# Substitutions in a minibinder against a Marinomonas fucose binding protein

The target was a fucose binding protein from Marinomonas.

Target sequence: MLYNIPSLITPELLYAMRAMGHGDELLITDANFPATSHGQECIRLSGVNSSEALAAILTLLPIDTFVDNPFITMEVVDQPDITPPTVQHFAQIIKEETAFRSSPVGLERFEFYERAKKAFVIIQTSDIRPYANIIIKKGVINHAN

Starting binder sequence: HMTPAEEIDELLARYLRREDEVEEATEGMPGEERERIAAFAKRRIRREGVQALKELLEELNSQ

The predicted pose of the binder on its target:
Amino acid sequence: MLYNIPSLITPELLYAMRAMGHGDELLITDANFPATSHGQECIRLSGVNSSEALAAILTLLPIDTFVDNPFITMEVVDQPDITPPTVQHFAQIIKEETAFRSSPVGLERFEFYERAKKAFVIIQTSDIRPYANIIIKKGVINHAN
Amino acid sequence: HMTPAEEIDELLARYLRREDEVEEATEGMPGEERERIAAFAKRRIRREGVQALKELLEELNSQ
Repeated sequence: MLYNIPSLITPELLYAMRAMGHGDELLITDANFPATSHGQECIRLSGVNSSEALAAILTLLPIDTFVDNPFITMEVVDQPDITPPTVQHFAQIIKEETAFRSSPVGLERFEFYERAKKAFVIIQTSDIRPYANIIIKKGVINHAN
Repeated sequence: HMTPAEEIDELLARYLRREDEVEEATEGMPGEERERIAAFAKRRIRREGVQALKELLEELNSQ
């Protein structure tokens, strides 16, 4: 790892994260997500799953603390109360990498796709697990340090 | 004298400022023409910035 930058964070991804404004959203997707359908920038990360990408991105991307739901996932179709293993793993990573302590908010599949159209950048991984998609809202870098 | 993190931040800020300048320079153009020209110019700046960042990271990693 180079100077606290995880190795899977490519120069393209690093540039994209820095280009994001406060409140812009980054979408991490599985391998089958239709990432190029709407003209957004899509960065493909080979050889990693969505959980690995999430963990690495959260080491660098500040999270919006002005909203209740800076992390958004897709509900299981017709079963909104079920939290799939992938989303459970995302929640654990968020707890480990950030100060955020609530669970991601699930959106119905159609609503998730509509929200995804607003993403500043889409990070498509090689993940083949179901429901391996998450939207992250960027915050501001705190100057307190 | 700058740390590696500061060098990376300064490089990125420089390229992003150039993208902002494209938006400013094209502000008075007709909408269709503006979108086409601005998008093309910003994509070229982004490619240059990504390449420059790649080279900087390789240089820092060799130390």

All structures and substitution effects were predicted by computation, and none was measured experimentally.

## 1. Positions 12 and 60

The first mutant changed binder leucine 12 to phenylalanine and leucine 60 to glutamate, and was predicted to strongly destabilize the complex relative to the starting design, which remained the incumbent. Leu12, in the first helix, had rested against target Tyr15 and Arg18, and Leu60, in the second, against target Tyr3. The mutant could not be placed reliably on the target. Either a bulky ring or a new charge may have disrupted these nonpolar contacts.

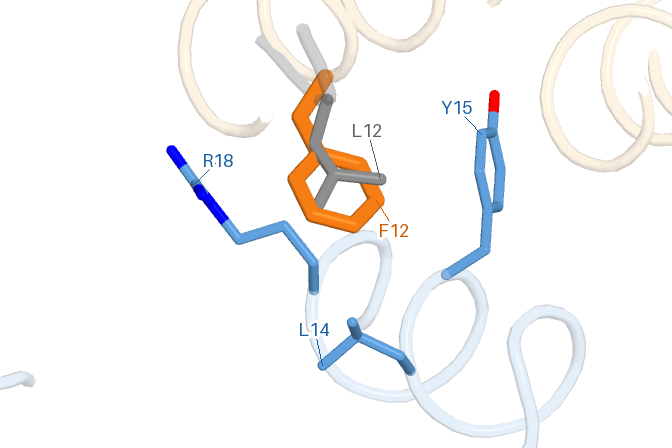
Binder leucine 12 to phenylalanine near target Leu14, Tyr15 and Arg18, with the old side chain in gray, the new one in orange and target residues in blue. Only one of the repeated predictions is pictured each time, with dashes for its possible hydrogen bonds; the description keeps to bonds found in a majority of the models.

## 2. Positions 9 and 61

Changing binder aspartate 9 to glutamate and asparagine 61 to alanine was predicted to be beneficial, and both substitutions entered the incumbent. Glu9 preserved the salt bridge with target Arg18, which its longer side chain may have reached more easily. Asn61 had only grazed target Leu2 and Tyr3, and Ala61 grazed Leu2. The contacts changed too little to assign the gain to either substitution.

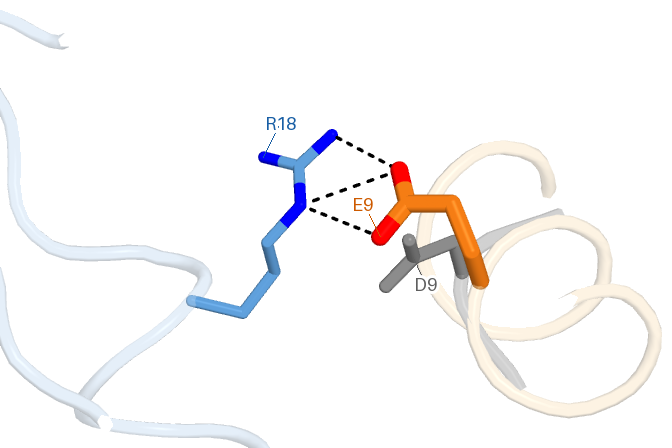
Binder aspartate 9 to glutamate, with target Arg18.

## 3. Positions 16 and 60

Binder leucine 16 to glutamine, combined with leucine 60 to valine, was predicted to be strongly deleterious. Leu16 had lain against target Tyr15, Arg18 and Ala19, whereas the polar Gln16 only brushed the last two. The shorter Val60 lost target Tyr3. Binder Leu53 gained contact with target Tyr15, but this apparently did not offset weaker packing by both helices.

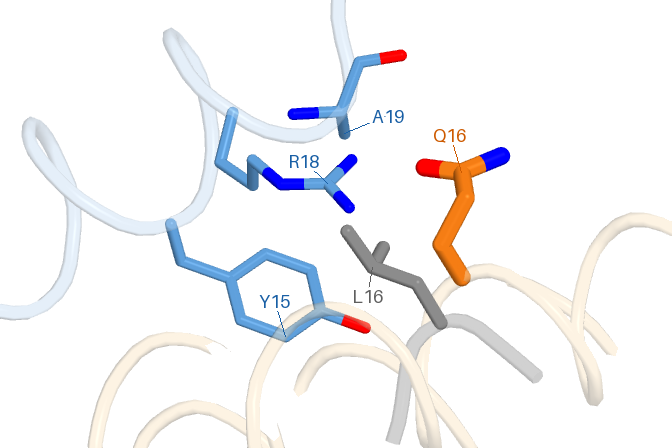
Binder leucine 16 to glutamine, with target Tyr15, Arg18 and Ala19.

## 4. Positions 9 and 63

This mutant changed binder glutamate 9 to threonine and glutamine 63 to phenylalanine, and a large destabilization was predicted. Threonine, short and uncharged, could not maintain the salt bridge with target Arg18. The terminal residue 63 made no lasting target contact in either form, so the missing charge pair was the more evident explanation.

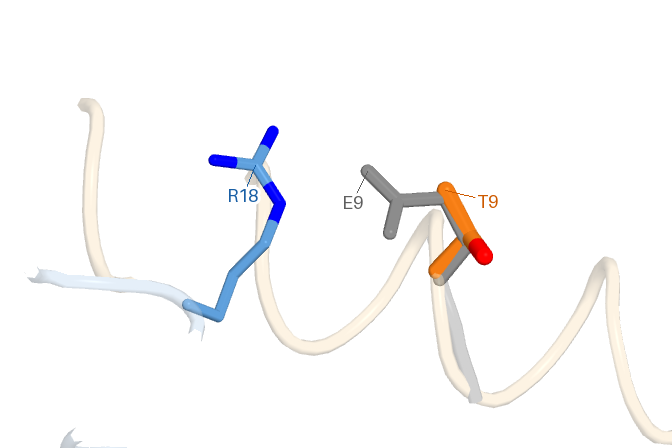
Binder glutamate 9 to threonine, with target Arg18.

## 5. Positions 13 and 50

Together, binder alanine 13 to glycine and valine 50 to tyrosine were predicted to destabilize the complex markedly. Val50 had fitted against target Pro11, Glu12 and Tyr15. Tyr50 kept the last two and formed a hydrogen bond with target Glu41, but lost Pro11, suggesting a poor fit for the ring. Gly13 gave up a marginal contact with target Arg18 and may have loosened the first helix, although binder Glu9 now lay closely against that arginine.

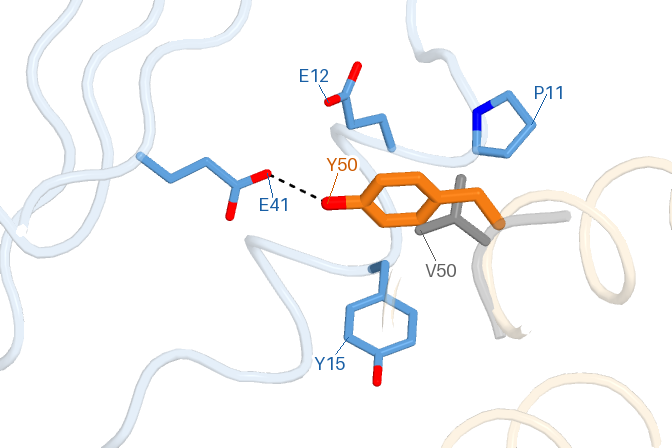
Binder valine 50 to tyrosine, with target Pro11, Glu12, Tyr15 and Glu41.

## 6. Positions 9 and 16

Substituting binder glutamate 9 to glutamine and leucine 16 to glutamate was predicted to be highly deleterious. No dependable binding arrangement emerged. The pair removed the charge that had bridged to target Arg18 and introduced one where leucine had covered target Tyr15, Arg18 and Ala19. Moving the acid along the helix therefore did not appear to preserve its role.

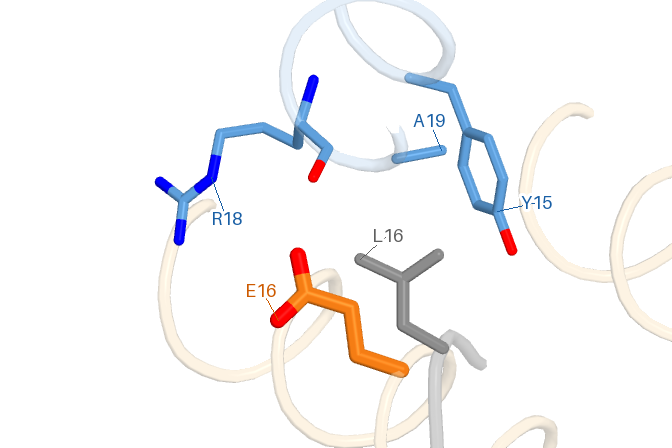
Binder leucine 16 to glutamate in mutant 6, with target Tyr15, Arg18 and Ala19.

## 7. Positions 16 and 57

Binder leucine 16 to glutamate was next paired with leucine 57 to valine, and was predicted to destabilize the complex severely. The binder's placement was again uncertain, even with Glu9 intact. Shortening Leu57 may have cost its contact with target Pro11, but the substitution shared with mutant 6 suggested that a carboxylate was ill suited to the largely nonpolar site at position 16.

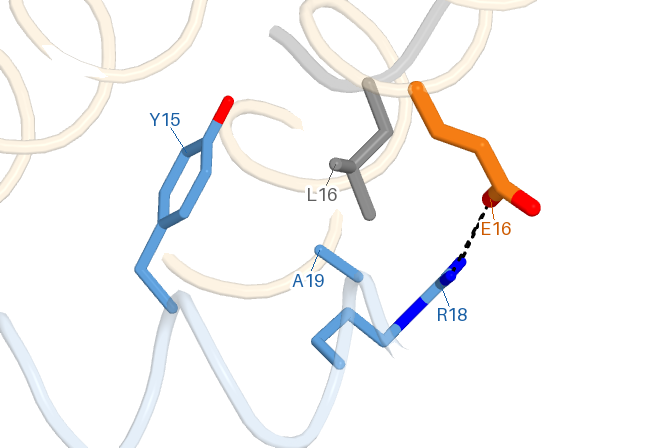
Binder leucine 16 to glutamate in mutant 7, with target Tyr15, Arg18 and Ala19.

## 8. Positions 16 and 54

The mutant carrying binder leucine 16 to methionine and lysine 54 to arginine was predicted to stabilize the complex, and became the incumbent. The flexible, hydrophobic Met16 retained target Tyr15, Arg18 and Ala19. Arg54 stayed against target Pro11, as lysine had, and added a salt bridge with target Glu12. Binder Leu53 also gained target Tyr15. Any of these features could have contributed.

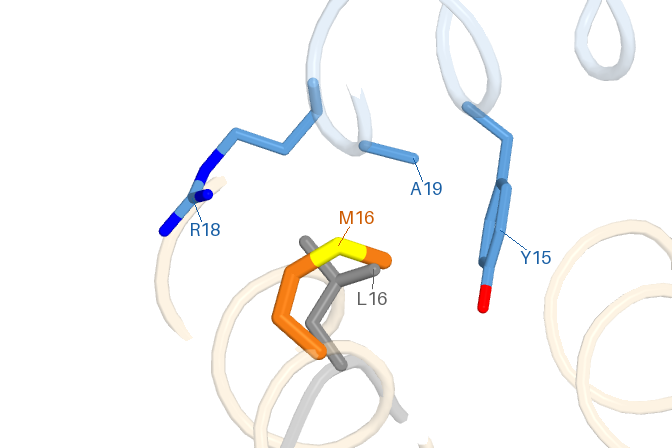
Binder leucine 16 to methionine, with target Tyr15, Arg18 and Ala19.

## 9. Positions 17 and 44

A strongly deleterious effect was predicted for binder arginine 17 to glycine with arginine 44 to leucine. Neither arginine had engaged the target consistently, yet the mutant had no reliable position on it. The contacts did not explain this result. A glycine within the first helix, or the removal of positive charge, may have disturbed the binder's own fold.

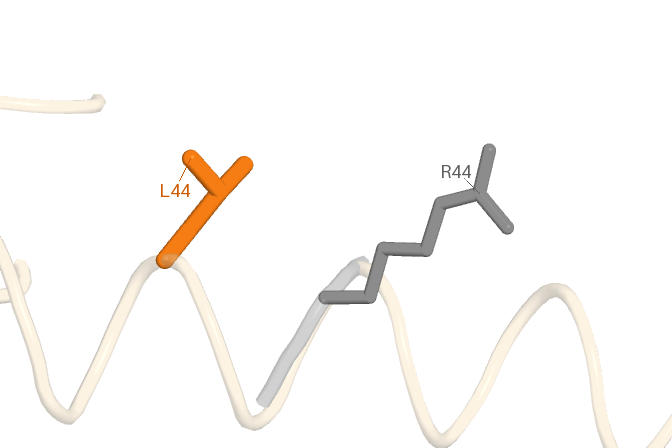
Binder arginine 44 to leucine, with the mutant overlaid on the incumbent's pose and no target residue near enough to be drawn.

## 10. Positions 37 and 59

Binder isoleucine 37 to valine and glutamate 59 to alanine were predicted to be essentially neutral, and were not carried forward. Both positions lay in the second helix and lacked persistent target contacts before and after. The fold presumably accommodated these mild truncations.

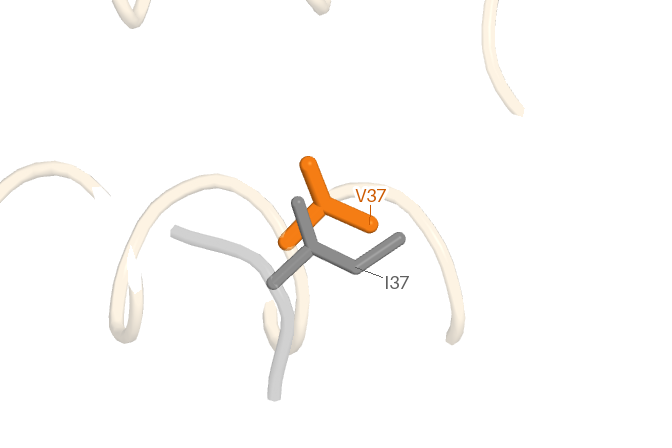
Binder isoleucine 37 to valine, with no target residue near enough to be drawn.

## 11. Positions 19, 51 and 57

This mutant combined binder glutamate 19 to histidine, glutamine 51 to lysine and leucine 57 to methionine. It was predicted to be beneficial and replaced the incumbent. Leu57 had contacted only target Pro11, while the longer Met57 also reached target Leu2 and Leu14. His19 maintained the hydrogen bond with target Tyr15, and residue 51 remained outside the interface. Binder Pro4 and Leu60 lost target Tyr3, with Leu60 now lying against Leu2. Broader hydrophobic coverage by Met57 was a plausible, though not isolated, source of the gain.

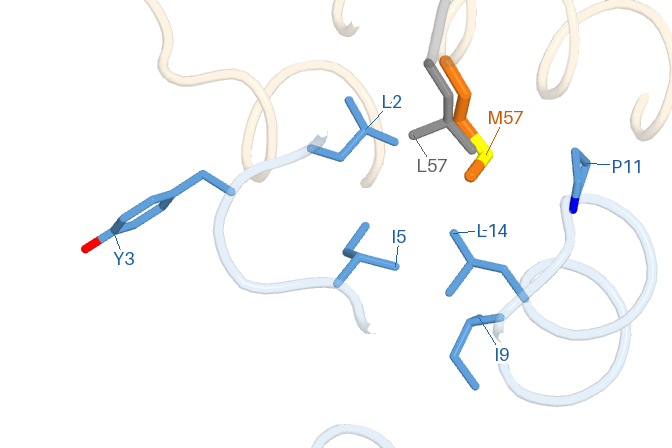
Binder leucine 57 to methionine, with target Leu2, Tyr3, Ile5, Ile9, Pro11 and Leu14.

## 12. Positions 16 and 46

Changing binder methionine 16 to phenylalanine and arginine 46 to leucine was predicted to destabilize the complex greatly. No trustworthy model of the bound state was obtained. Arg46 had lain against target Tyr15 and formed a salt bridge with target Glu41, which leucine could not reproduce. The rigid phenylalanine may also have fitted poorly where methionine had met target Tyr15, Arg18 and Ala19.

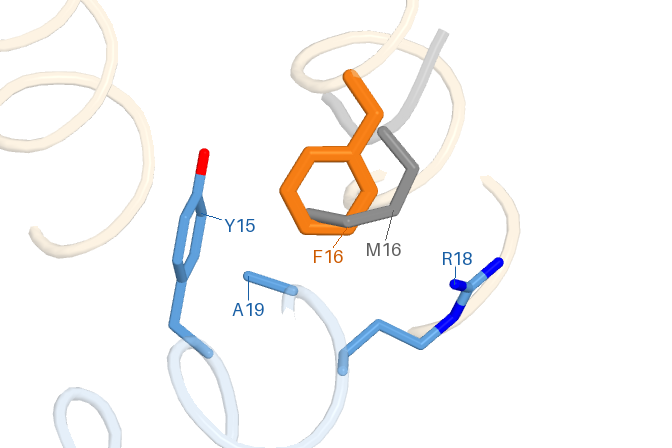
Binder methionine 16 to phenylalanine, with target Tyr15, Arg18 and Ala19.

## 13. Positions 53 and 54

Binder leucine 53 to alanine with arginine 54 to phenylalanine was predicted to be very deleterious. Leu53 had spanned target Pro11, Leu14 and Tyr15, but Ala53 only skimmed Pro11, and binder Met57 lost Leu14 as well. Phe54 kept the arginine's contact with Pro11. Binder Pro4, Glu9 and Leu12 gained packing with target Tyr3, Arg18 and Leu14, respectively, which apparently did not compensate for the gap at position 53.

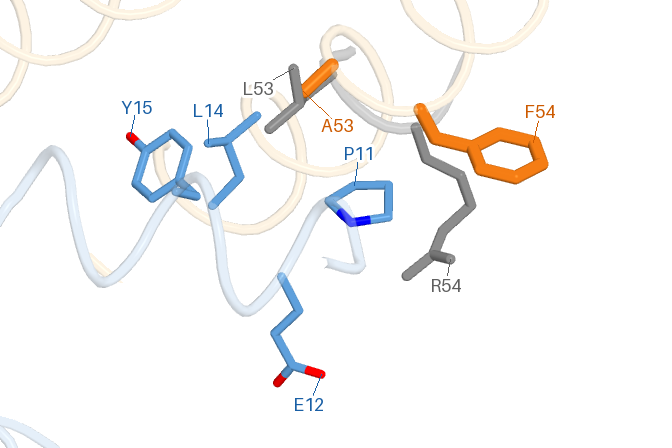
Binder leucine 53 to alanine and arginine 54 to phenylalanine, with target Pro11, Glu12, Leu14 and Tyr15.

## 14. Positions 9 and 53

For binder glutamate 9 to serine and leucine 53 to isoleucine, the prediction was a less stable complex. Ser9 lost the salt bridge with target Arg18. Ile53 retained target Pro11 but not Leu14 or Tyr15. Because isoleucine matches leucine in size and branches nearer the backbone, shape appeared to matter here as well as hydrophobicity.

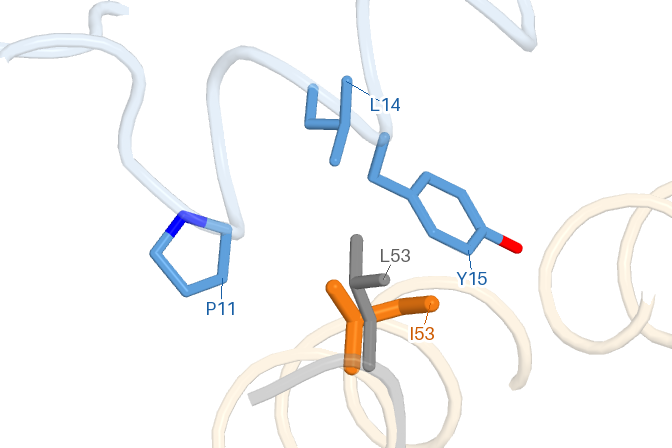
Binder leucine 53 to isoleucine, with target Pro11, Leu14 and Tyr15.

## 15. Positions 12 and 53

The combination of binder leucine 12 to glutamine and leucine 53 to valine was predicted to destabilize the complex strongly. Gln12 kept target Arg18 and Val53 kept target Pro11, but both lost target Tyr15, and Val53 also lost Leu14. Binder Met57 separated from target Leu2, while Glu9 gained packing with Arg18. Reduced nonpolar cover of the tyrosine from both helices probably contributed to the loss.

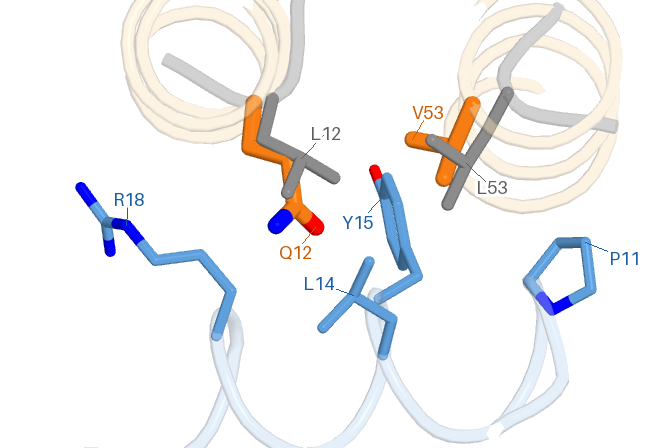
Binder leucine 53 to valine and leucine 12 to glutamine, with target Pro11, Leu14, Tyr15 and Arg18.

## 16. Positions 13, 15 and 53

Binder alanine 13 to arginine, tyrosine 15 to phenylalanine and leucine 53 to glycine were together predicted to be severely deleterious. Arg13 brought a potentially repulsive charge close to target Arg18. Gly53 retained only a faint contact with target Pro11, and binder Met57 lost target Leu14. Phe15 still met target Tyr15, making it the least likely cause. As in mutant 13, added packing by binder Glu9 and Leu12 appeared insufficient.

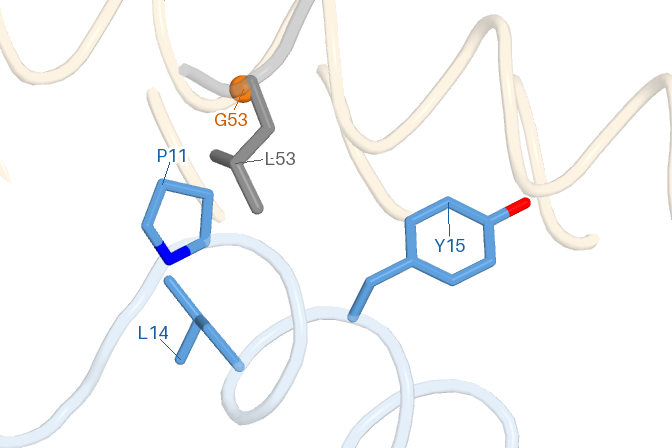
Binder leucine 53 to glycine, with target Pro11, Leu14 and Tyr15.

## 17. Positions 16 and 60

Reverting binder methionine 16 to leucine while changing leucine 60 to alanine was predicted to destabilize the complex. Leu16 reproduced the methionine's contacts with target Tyr15, Arg18 and Ala19. Ala60, however, scarcely reached target Leu2, and binder Met57 lost that residue too. The contacts thus pointed toward position 60, although an effect of the reversion could not be excluded.

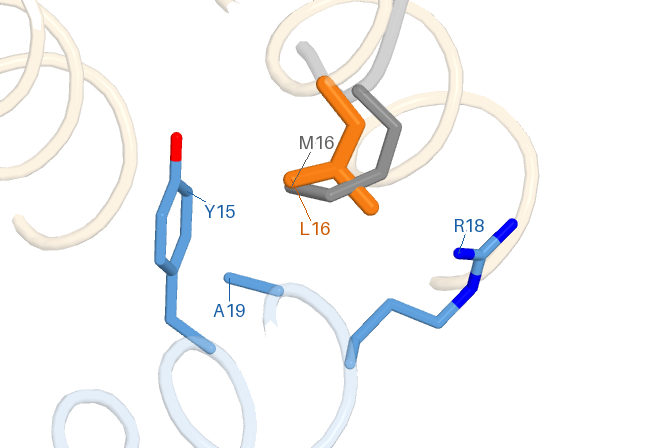
Binder methionine 16 to leucine, with target Tyr15, Arg18 and Ala19.

## 18. Positions 13 and 60

Binder alanine 13 to tryptophan and leucine 60 to glycine were predicted to be deleterious. Despite its size, Trp13 only brushed target Arg18, as alanine had. Gly60 made glancing contacts with target Leu2 and Tyr3, and binder Met57 again lost Leu2. The parallel with mutant 17 suggested that Leu60 helped hold this end of the second helix against the target.

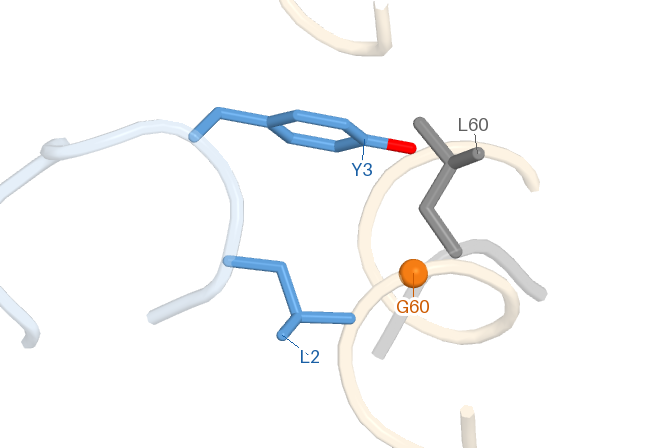
Binder leucine 60 to glycine, with target Leu2 and Tyr3.

## Final design and requirements of the target

Mutant 11 was the best design overall, and was predicted to form a far more stable complex than the starting binder, with a confidently modelled interface. It carried Glu9, Met16, His19, Lys51, Arg54, Met57 and Ala61.

Final binder sequence: HMTPAEEIEELLARYMRRHDEVEEATEGMPGEERERIAAFAKRRIRREGVKALRELMEELASQ

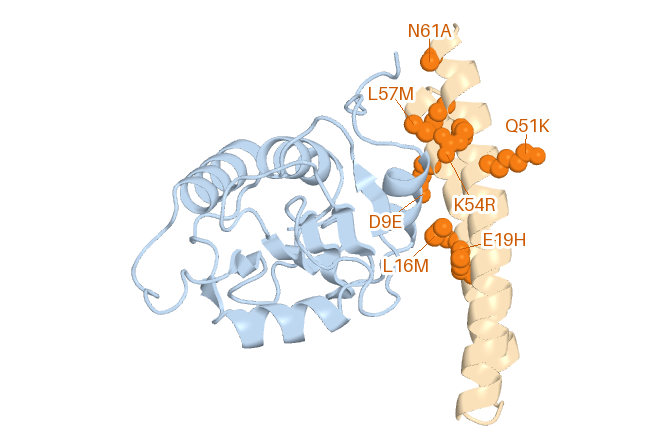
The final complex, with the target in pale blue, the binder in pale orange and side chains that differ from the starting design as orange spheres.

Because substitutions were always made in combination, preferences at single positions were inferred. The predictions favored nonpolar coverage of target Pro11, Leu14 and Tyr15 by both binder helices. In the first, this meant leucine at 12, methionine or leucine at 16, and tyrosine at 15, with histidine or glutamate at 19 forming a hydrogen bond to target Tyr15. In the second, it meant a compact valine at 50, leucine at 53, and methionine at 57 with leucine at 60 extending coverage to target Leu2.

Around this patch, the predictions favored complementary charges: an acid at binder position 9 for target Arg18, and Arg46 for target Glu41. Binder Arg54 contributed packing against target Pro11, but its salt bridge with Glu12 did not persist in the final model.

The predictions disfavored mutants with polar or aromatic residues at binder positions 12 or 16, tyrosine at 50, smaller or beta-branched residues at 53 or 60, an uncharged residue at 9 or 46, a positive charge beside target Arg18, or glycine within the helices.